Designing a small binder for a glycine cleavage H-protein

How can a small protein hold on to a surface crowded with acidic side chains? Such groups are well solvated, and covering them costs energy unless new interactions replace the water. That is the problem at this site on the glycine cleavage H-protein of Lentilactobacillus senioris, where aspartates and glutamates lie along and around exposed strands. All structures and binding outcomes here are computed estimates, and none has been measured.

Target sequence: MSELSLWQRIKAFFKKPQDPDQPGPTEIKDGIWYRKQPSGDYLLGVDASVFEEIGQITFADFSTNQTELKAGDDLLDLEGDKSVETLKSPLTGTVISRNHELVNDLTNITAVDSATSWIMELAPHK

Starting binder, 64 residues: SSPRRIDLDDFDWDELAEMTEEQAAARIAARLRELGGMTPDEIERFTVMLLRQRERYRARRAAQ

A model of the two together, with the target as the first chain:
Amino acid sequence: MSELSLWQRIKAFFKKPQDPDQPGPTEIKDGIWYRKQPSGDYLLGVDASVFEEIGQITFADFSTNQTELKAGDDLLDLEGDKSVETLKSPLTGTVISRNHELVNDLTNITAVDSATSWIMELAPHK
Amino acid sequence: SSPRRIDLDDFDWDELAEMTEEQAAARIAARLRELGGMTPDEIERFTVMLLRQRERYRARRAAQ
Repeated sequence: MSELSLWQRIKAFFKKPQDPDQPGPTEIKDGIWYRKQPSGDYLLGVDASVFEEIGQITFADFSTNQTELKAGDDLLDLEGDKSVETLKSPLTGTVISRNHELVNDLTNITAVDSATSWIMELAPHK
Repeated sequence: SSPRRIDLDDFDWDELAEMTEEQAAARIAARLRELGGMTPDEIERFTVMLLRQRERYRARRAAQ
């Protein structure tokens, strides 16, 4: 036990976060951040930069209820005090979950909170 | 590809607020056609969003 534990700590010291079960890096495209999860699915959310351009969000809703999205498809309709906007899907995939609770709260959360809270889980495919 | 964002400053909100909803929808759609790059379906979707912004503007104006 103790010898194995010591060797485990030595290996952990030299291990980089390359474990395939770790979340991937966060990427951003056209106002949507997305991050691969250990499951292989992606979490998607509204990037903080969107709040700078749109102002205070006054209304948000998913653009469609379809279960299949292609990269470039309408994802989320946003209305703010400076502009209205439709954010596009950065990925092609199957919608696993839509976070309606968060989307309904976008009018009340900060840009920082939006950057850490997902609106959709998407299983990627070609 | 279609424009992702429509700037509210592209519209005269005082003029839109004085119209009926039907008149405002027509004026908004005409302006969106002038901006270009949108399909009829996209114009319809943005018009709905901009009509909601018109109602928000009317409410703010009435409160002042």

The binder lays a short strand, around I6, against the target strand containing V84, and its third helix lies alongside. Mutations always refer to the binder. Each trial is compared with the parent, the best design up to that point.

What do S2G and R45K do to the starting design? They are predicted to improve binding, and this variant becomes the parent. On the third helix, R45 formed a salt bridge with target D74. K45 keeps it, adds one with target D77 and hydrogen-bonds to target T86, while G2 only grazes target K88. Lysine's compact charged tip may fit well between the aspartates, though neither mutation is tested alone.

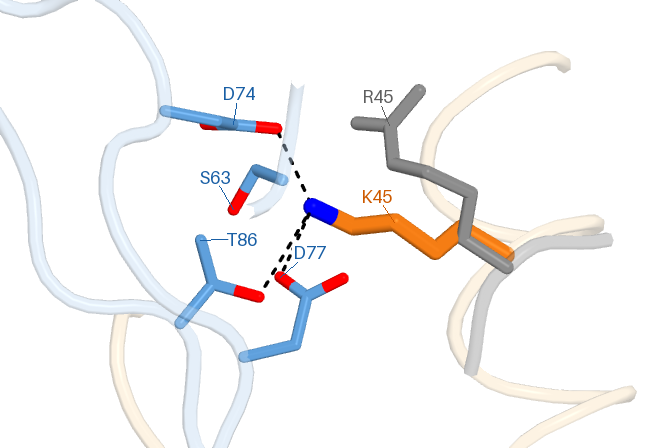
R45K beside target S63, D74, D77 and T86, with the old side chain gray, the new one orange and target residues blue. These views use one predicted model apiece and draw its polar contacts as dashes; some don't hold up in repeat predictions, and the text doesn't count them.

What follows from K45R, F46V and R52E, all on the third helix? Binding is predicted to be greatly impaired, so the parent stays. R45 still pairs with both aspartates. However, F46 rested against target V84 and E85, and the smaller valine hardly reaches V84. E52 turns a salt bridge with target E79 into a likely repulsion.

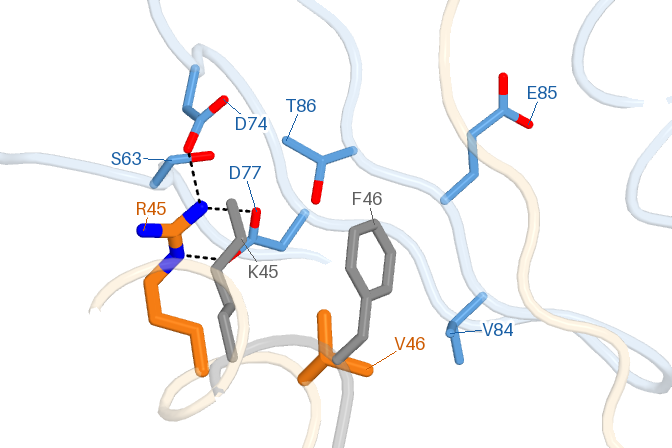
K45R and F46V with target D74, D77, V84 and E85.

How do P3R, A26R and M38L fare? Predicted binding improves, and all three are carried forward. P3 had no lasting contact, whereas R3, in the N-terminal loop, lies against target D30 and forms salt bridges with target E53 and E85. Positions 26 and 38 make no regular contact. Added positive charge plausibly helps, but the credit cannot be divided.

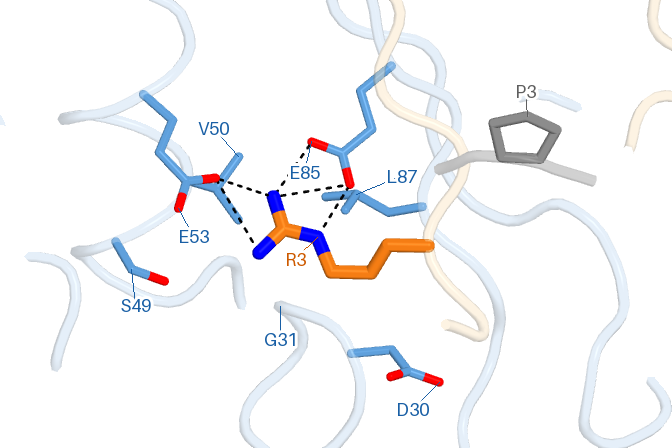
P3R near target D30, E53 and E85, with the old binder laid onto the new pose.

What happens with R52V and Q53N? The pair is predicted to impair binding and is dropped. V52 still touches target E79, but loses arginine's salt bridge and its contact with target F59. Q53 hydrogen-bonded to target T58 and E79, and asparagine, one carbon shorter, makes neither bond. Elsewhere, R3 loses its contacts as R4 moves in on target D30 and E85.

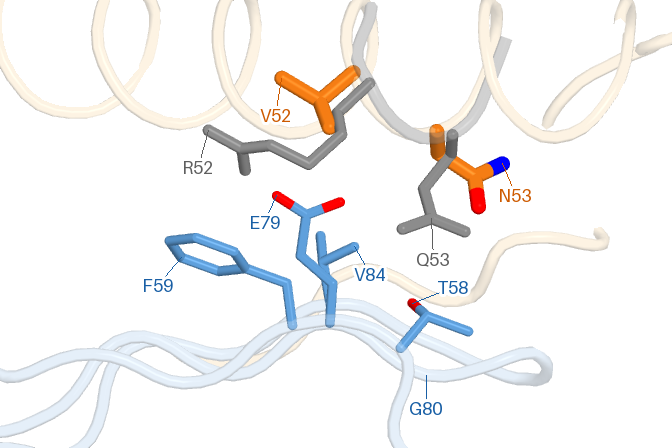
Q53N and R52V with target T58, F59 and E79.

How does the binder respond to F46Q and R56K? Predicted binding is impaired, and the parent stands. Q46 exchanges the ring's contacts for a hydrogen bond to target T86, and M49 leaves target V84. K56 gains a hydrogen bond to target T58 and a salt bridge with target E79, while Q53 loses its bond to T58. The new polar links apparently do not repay these losses.

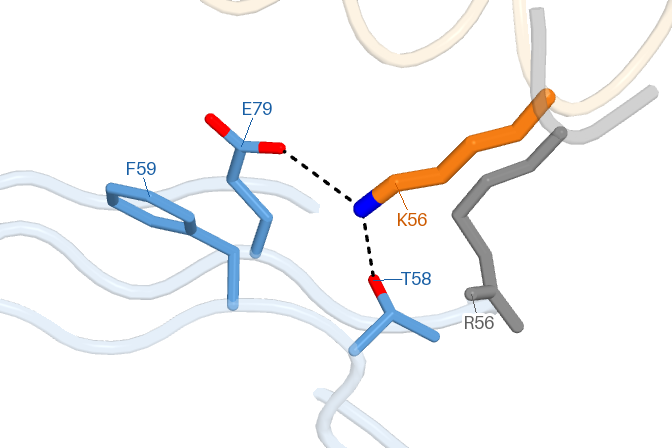
R56K with target T58, F59 and E79.

What is the effect of D41A and V48R? Together they are predicted to improve binding, giving a new parent. Both lie on the third helix, and neither position touches the target consistently, before or after, so contacts do not explain the gain. Removing an acid and adding a base may strengthen long-range attraction to the acidic site.

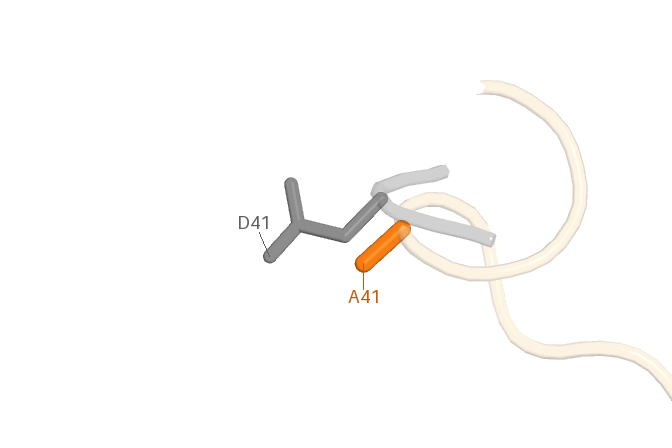
D41A, with no target residue close enough to be drawn.

What comes of R5V and R52L? The prediction is greatly impaired binding, and neither is kept. In the binder's strand, R5 paired with target E53 and lay along target S83 and E85; valine retains only the E85 contact. L52 cannot form a salt bridge with target E79. Binder R56 picks up that pairing, seemingly without making up the loss.

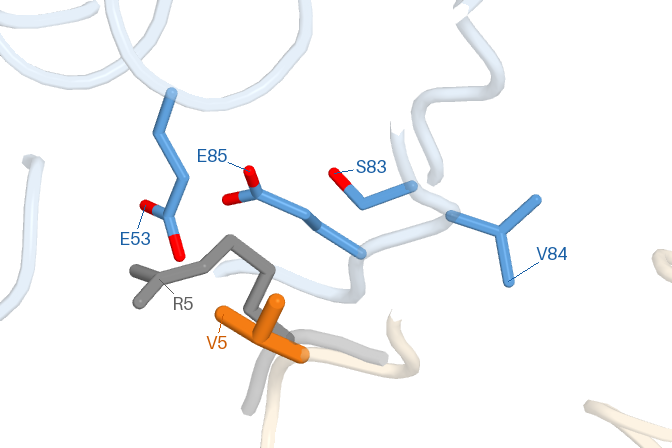
R5V with target E53, S83, V84 and E85.

How do R5G and L8I compare with the parent? They are predicted to impair binding and are set aside. Glycine has no side chain to offer target E53. In the loop after the strand, I8 preserves leucine's backbone hydrogen bond to target K82 but no longer touches target D81, perhaps because it branches closer to the backbone.

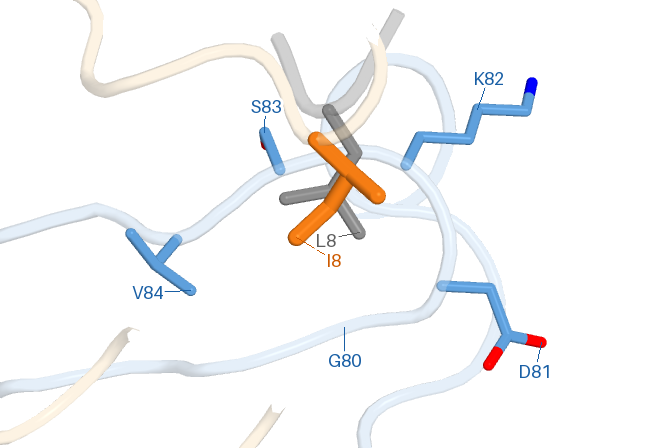
L8I with target D81, K82 and S83.

What about L8E with R52Y? A large impairment of binding is predicted, so the parent remains. E8 keeps the backbone bond but loses contact with target D81 and brings an acid into its neighborhood. Y52 lies against target F59 and E79 as arginine did, without the salt bridge, which suggests that covering this spot is not enough.

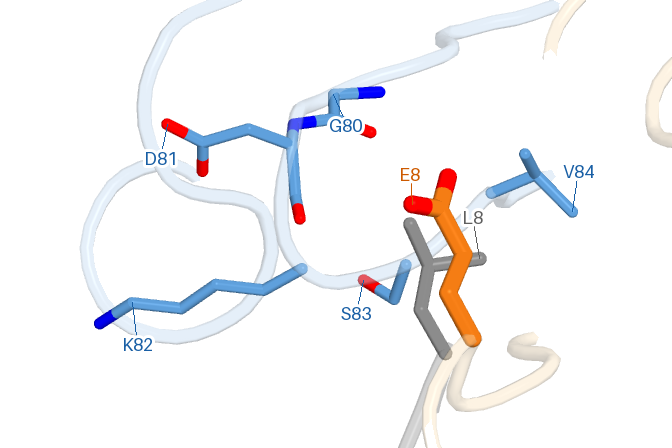
L8E with target D81, K82 and S83.

Where do R4F and E42H lead? Predicted binding is essentially unchanged, and the parent is retained. R4 hydrogen-bonded to the backbones of target D30 and T86 and paired with target E85; F4 instead leans on target K88. On the third helix, E42 paired with K88 but sat uncomfortably near target D74, to which H42 now hydrogen-bonds. Gains and losses may cancel.

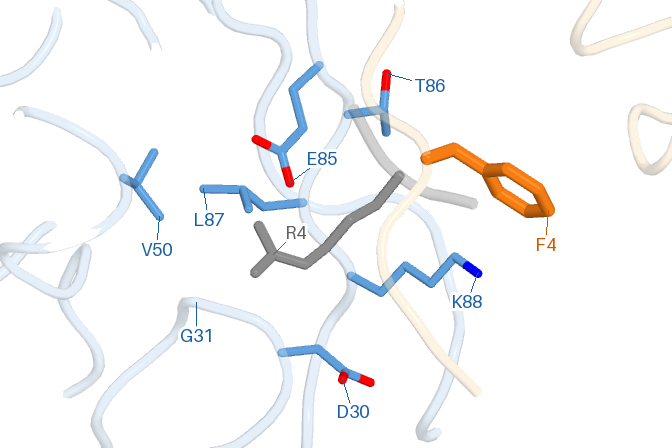
R4F with target D30, E85, T86 and K88.

What results from L50M and Q53D? They are predicted to impair binding severely and are discarded. M50 touches target V84 just as leucine did. D53 gives up glutamine's hydrogen bonds and puts a negative charge beside target E79, making it the likelier cause.

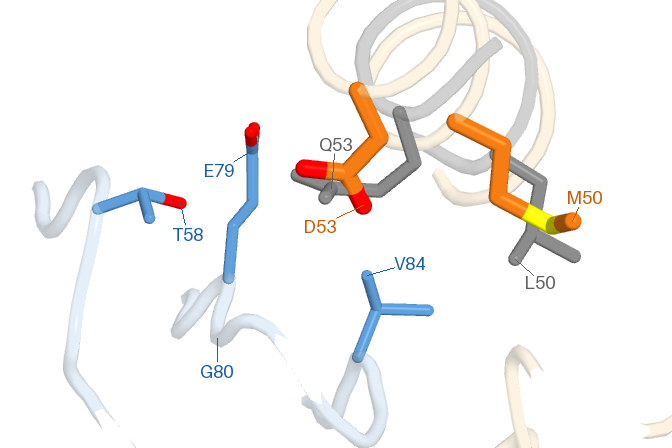
Q53D and L50M with target T58, E79 and V84.

How does the design take D7S and R56H? Predicted binding holds about level, and the parent continues. Position 7, in the strand, only brushes target K82 and S83 with either side chain, and H56 rests against target T58 as arginine did. The main contacts survive, consistent with some tolerance at both positions.

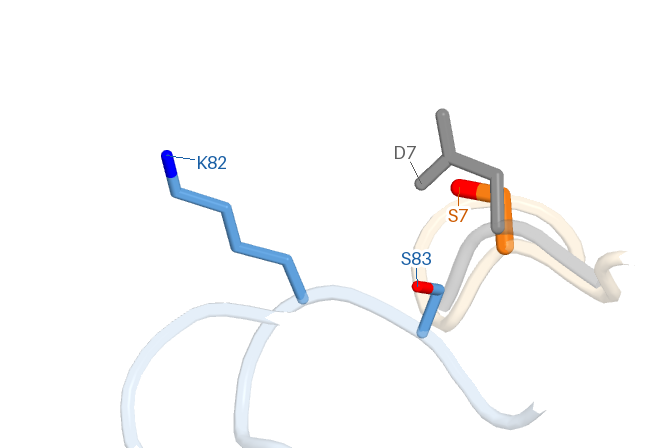
D7S with target K82 and S83.

What do K45R and R56K do together? Binding is predicted to be impaired, so they are not adopted. R45 keeps the salt bridges with target D74 and D77, but R4 loses its backbone bond to target T86. K56 again bonds to target T58 and E79 as Q53 lets go of T58. Either replacement may disturb other contacts despite conserving charge.

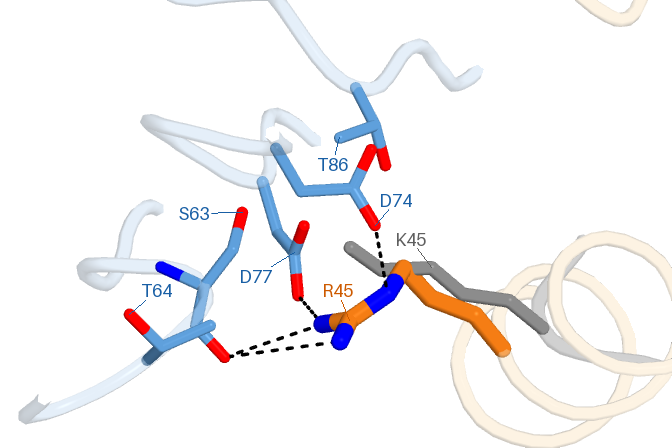
K45R with target S63, D74, D77 and T86.

What is the outcome of R4S, L8D and K45H? Predicted binding is greatly impaired, and the parent stays. The variant cannot be placed reliably on the target, so its contacts are unknown. Losing the charges that faced target E85, D74 and D77 while adding an acid near target D81 is a plausible cause.

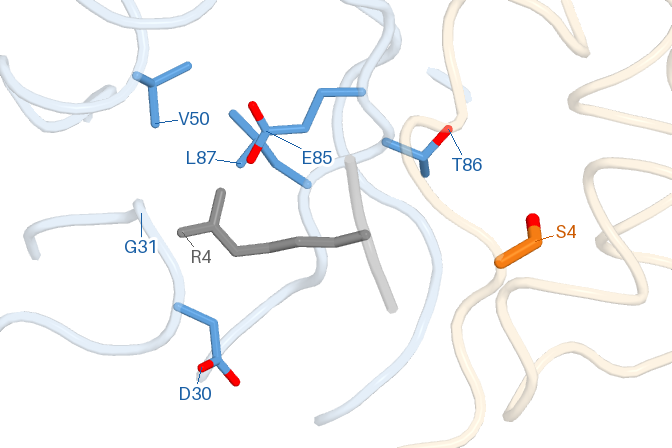
R4S near target D30, E85 and T86, with the variant laid onto the earlier design's pose.

How do L8I, F46L and Q53R perform? This set is predicted to impair binding heavily and is left behind. I8 again misses target D81, and L46 scarcely reaches target V84. R53 abandons target T58 and E79 for the backbones of target G80 and D81. Extra positive charge seems unable to offset a poorer fit.

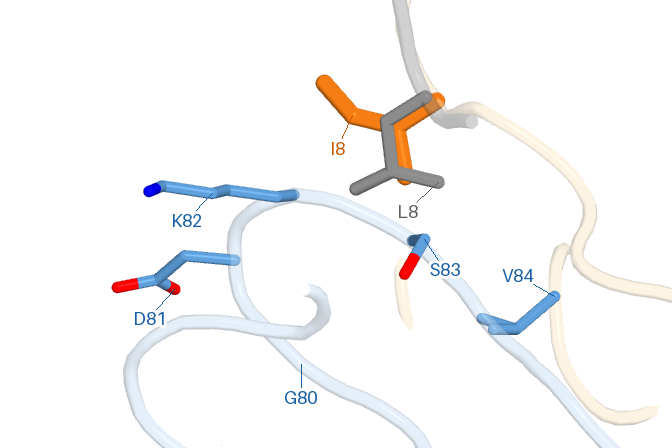
L8I with target G80, D81, K82 and S83.

What changes with R5H, K45N and Q53F? Binding is greatly impaired in the prediction, and the parent holds. H5 offers target E53 a hydrogen bond in place of a salt bridge. N45 loses the pairings with target D74 and D77, and F53 cannot make glutamine's hydrogen bonds. Each loss could contribute.

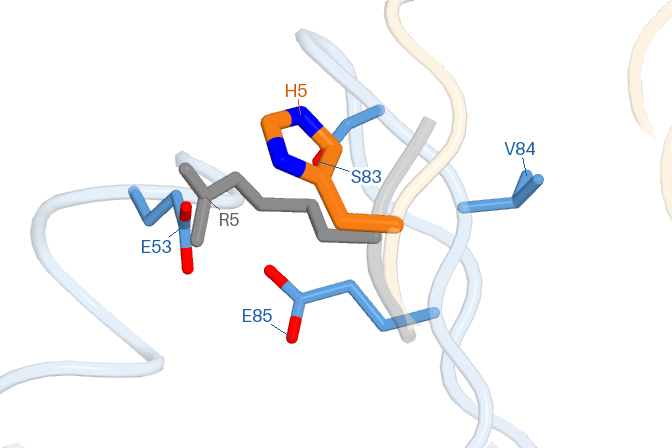
R5H with target E53, S83 and E85.

What do R4M and E42V bring? They are predicted to impair binding and are not kept. M4 retains only the backbone bond to target T86, and R5 loses its pairing with target E53. V42 removes the repulsion with target D74 but also the salt bridge with target K88. Unlike the F4 and H42 pair, these side chains find no replacement contacts, which may explain the difference.

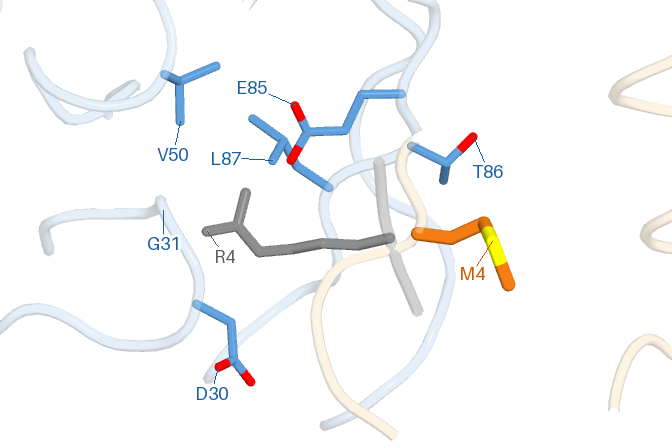
R4M with target D30, E85 and T86.

What happens with R4H, R5M and L50F? Predicted binding is sharply impaired, and the parent is unchanged. H4 and M5 lose the salt bridges with target E85 and E53, although methionine still lies along the target surface. F50 touches target V84, but I6 no longer does, possibly because the ring crowds it.

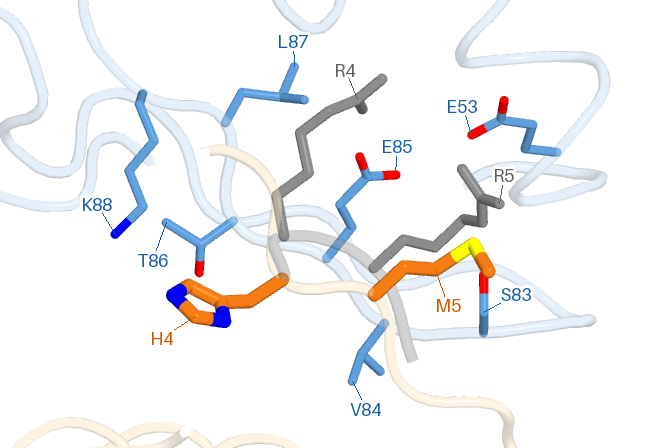
R4H and R5M with target E53, S83, E85 and T86.

The best design overall carries S2G, P3R, A26R, M38L, D41A, R45K and V48R. Its predicted binding is greatly improved over the start, and its interface is modelled with confidence, although R3 is not among its steady contacts.

Final binder: SGRRRIDLDDFDWDELAEMTEEQAARRIAARLRELGGLTPAEIEKFTRMLLRQRERYRARRAAQ

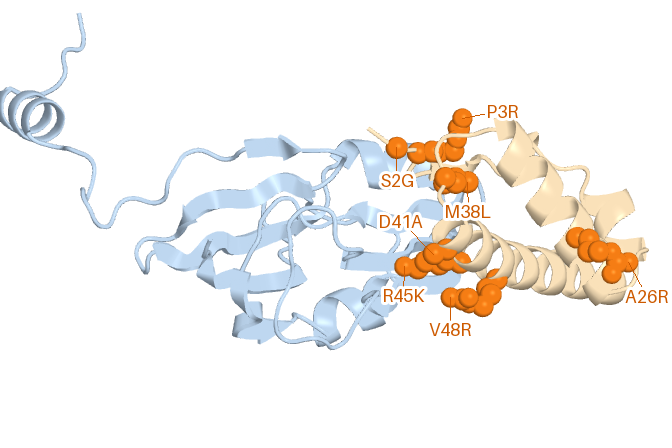
The final complex, target pale blue and binder pale orange, with side chains that differ from the start as orange spheres.

What does this target want from a binder? The predictions favor a nonpolar center ringed by well-placed positive charges. Binder I6, F46, M49 and L50 cover target V84, while the backbones of R4, I6 and L8 pair with the target's strand and adjoining loop. Around them, the favored side chains are arginine at 5 for target E53, lysine at 45 for target D74 and D77, arginine at 52 for target E79, and glutamine at 53 for target T58 and E79. Leucine suits position 8. Arginine serves at 4, though phenylalanine is tolerated alongside H42.

The predictions argue against acids at binder positions 8, 52 and 53, smaller side chains at 46, and removing the charge at 5, 45 or 52. Because mutations always came in groups, these preferences are inferences from recurring patterns.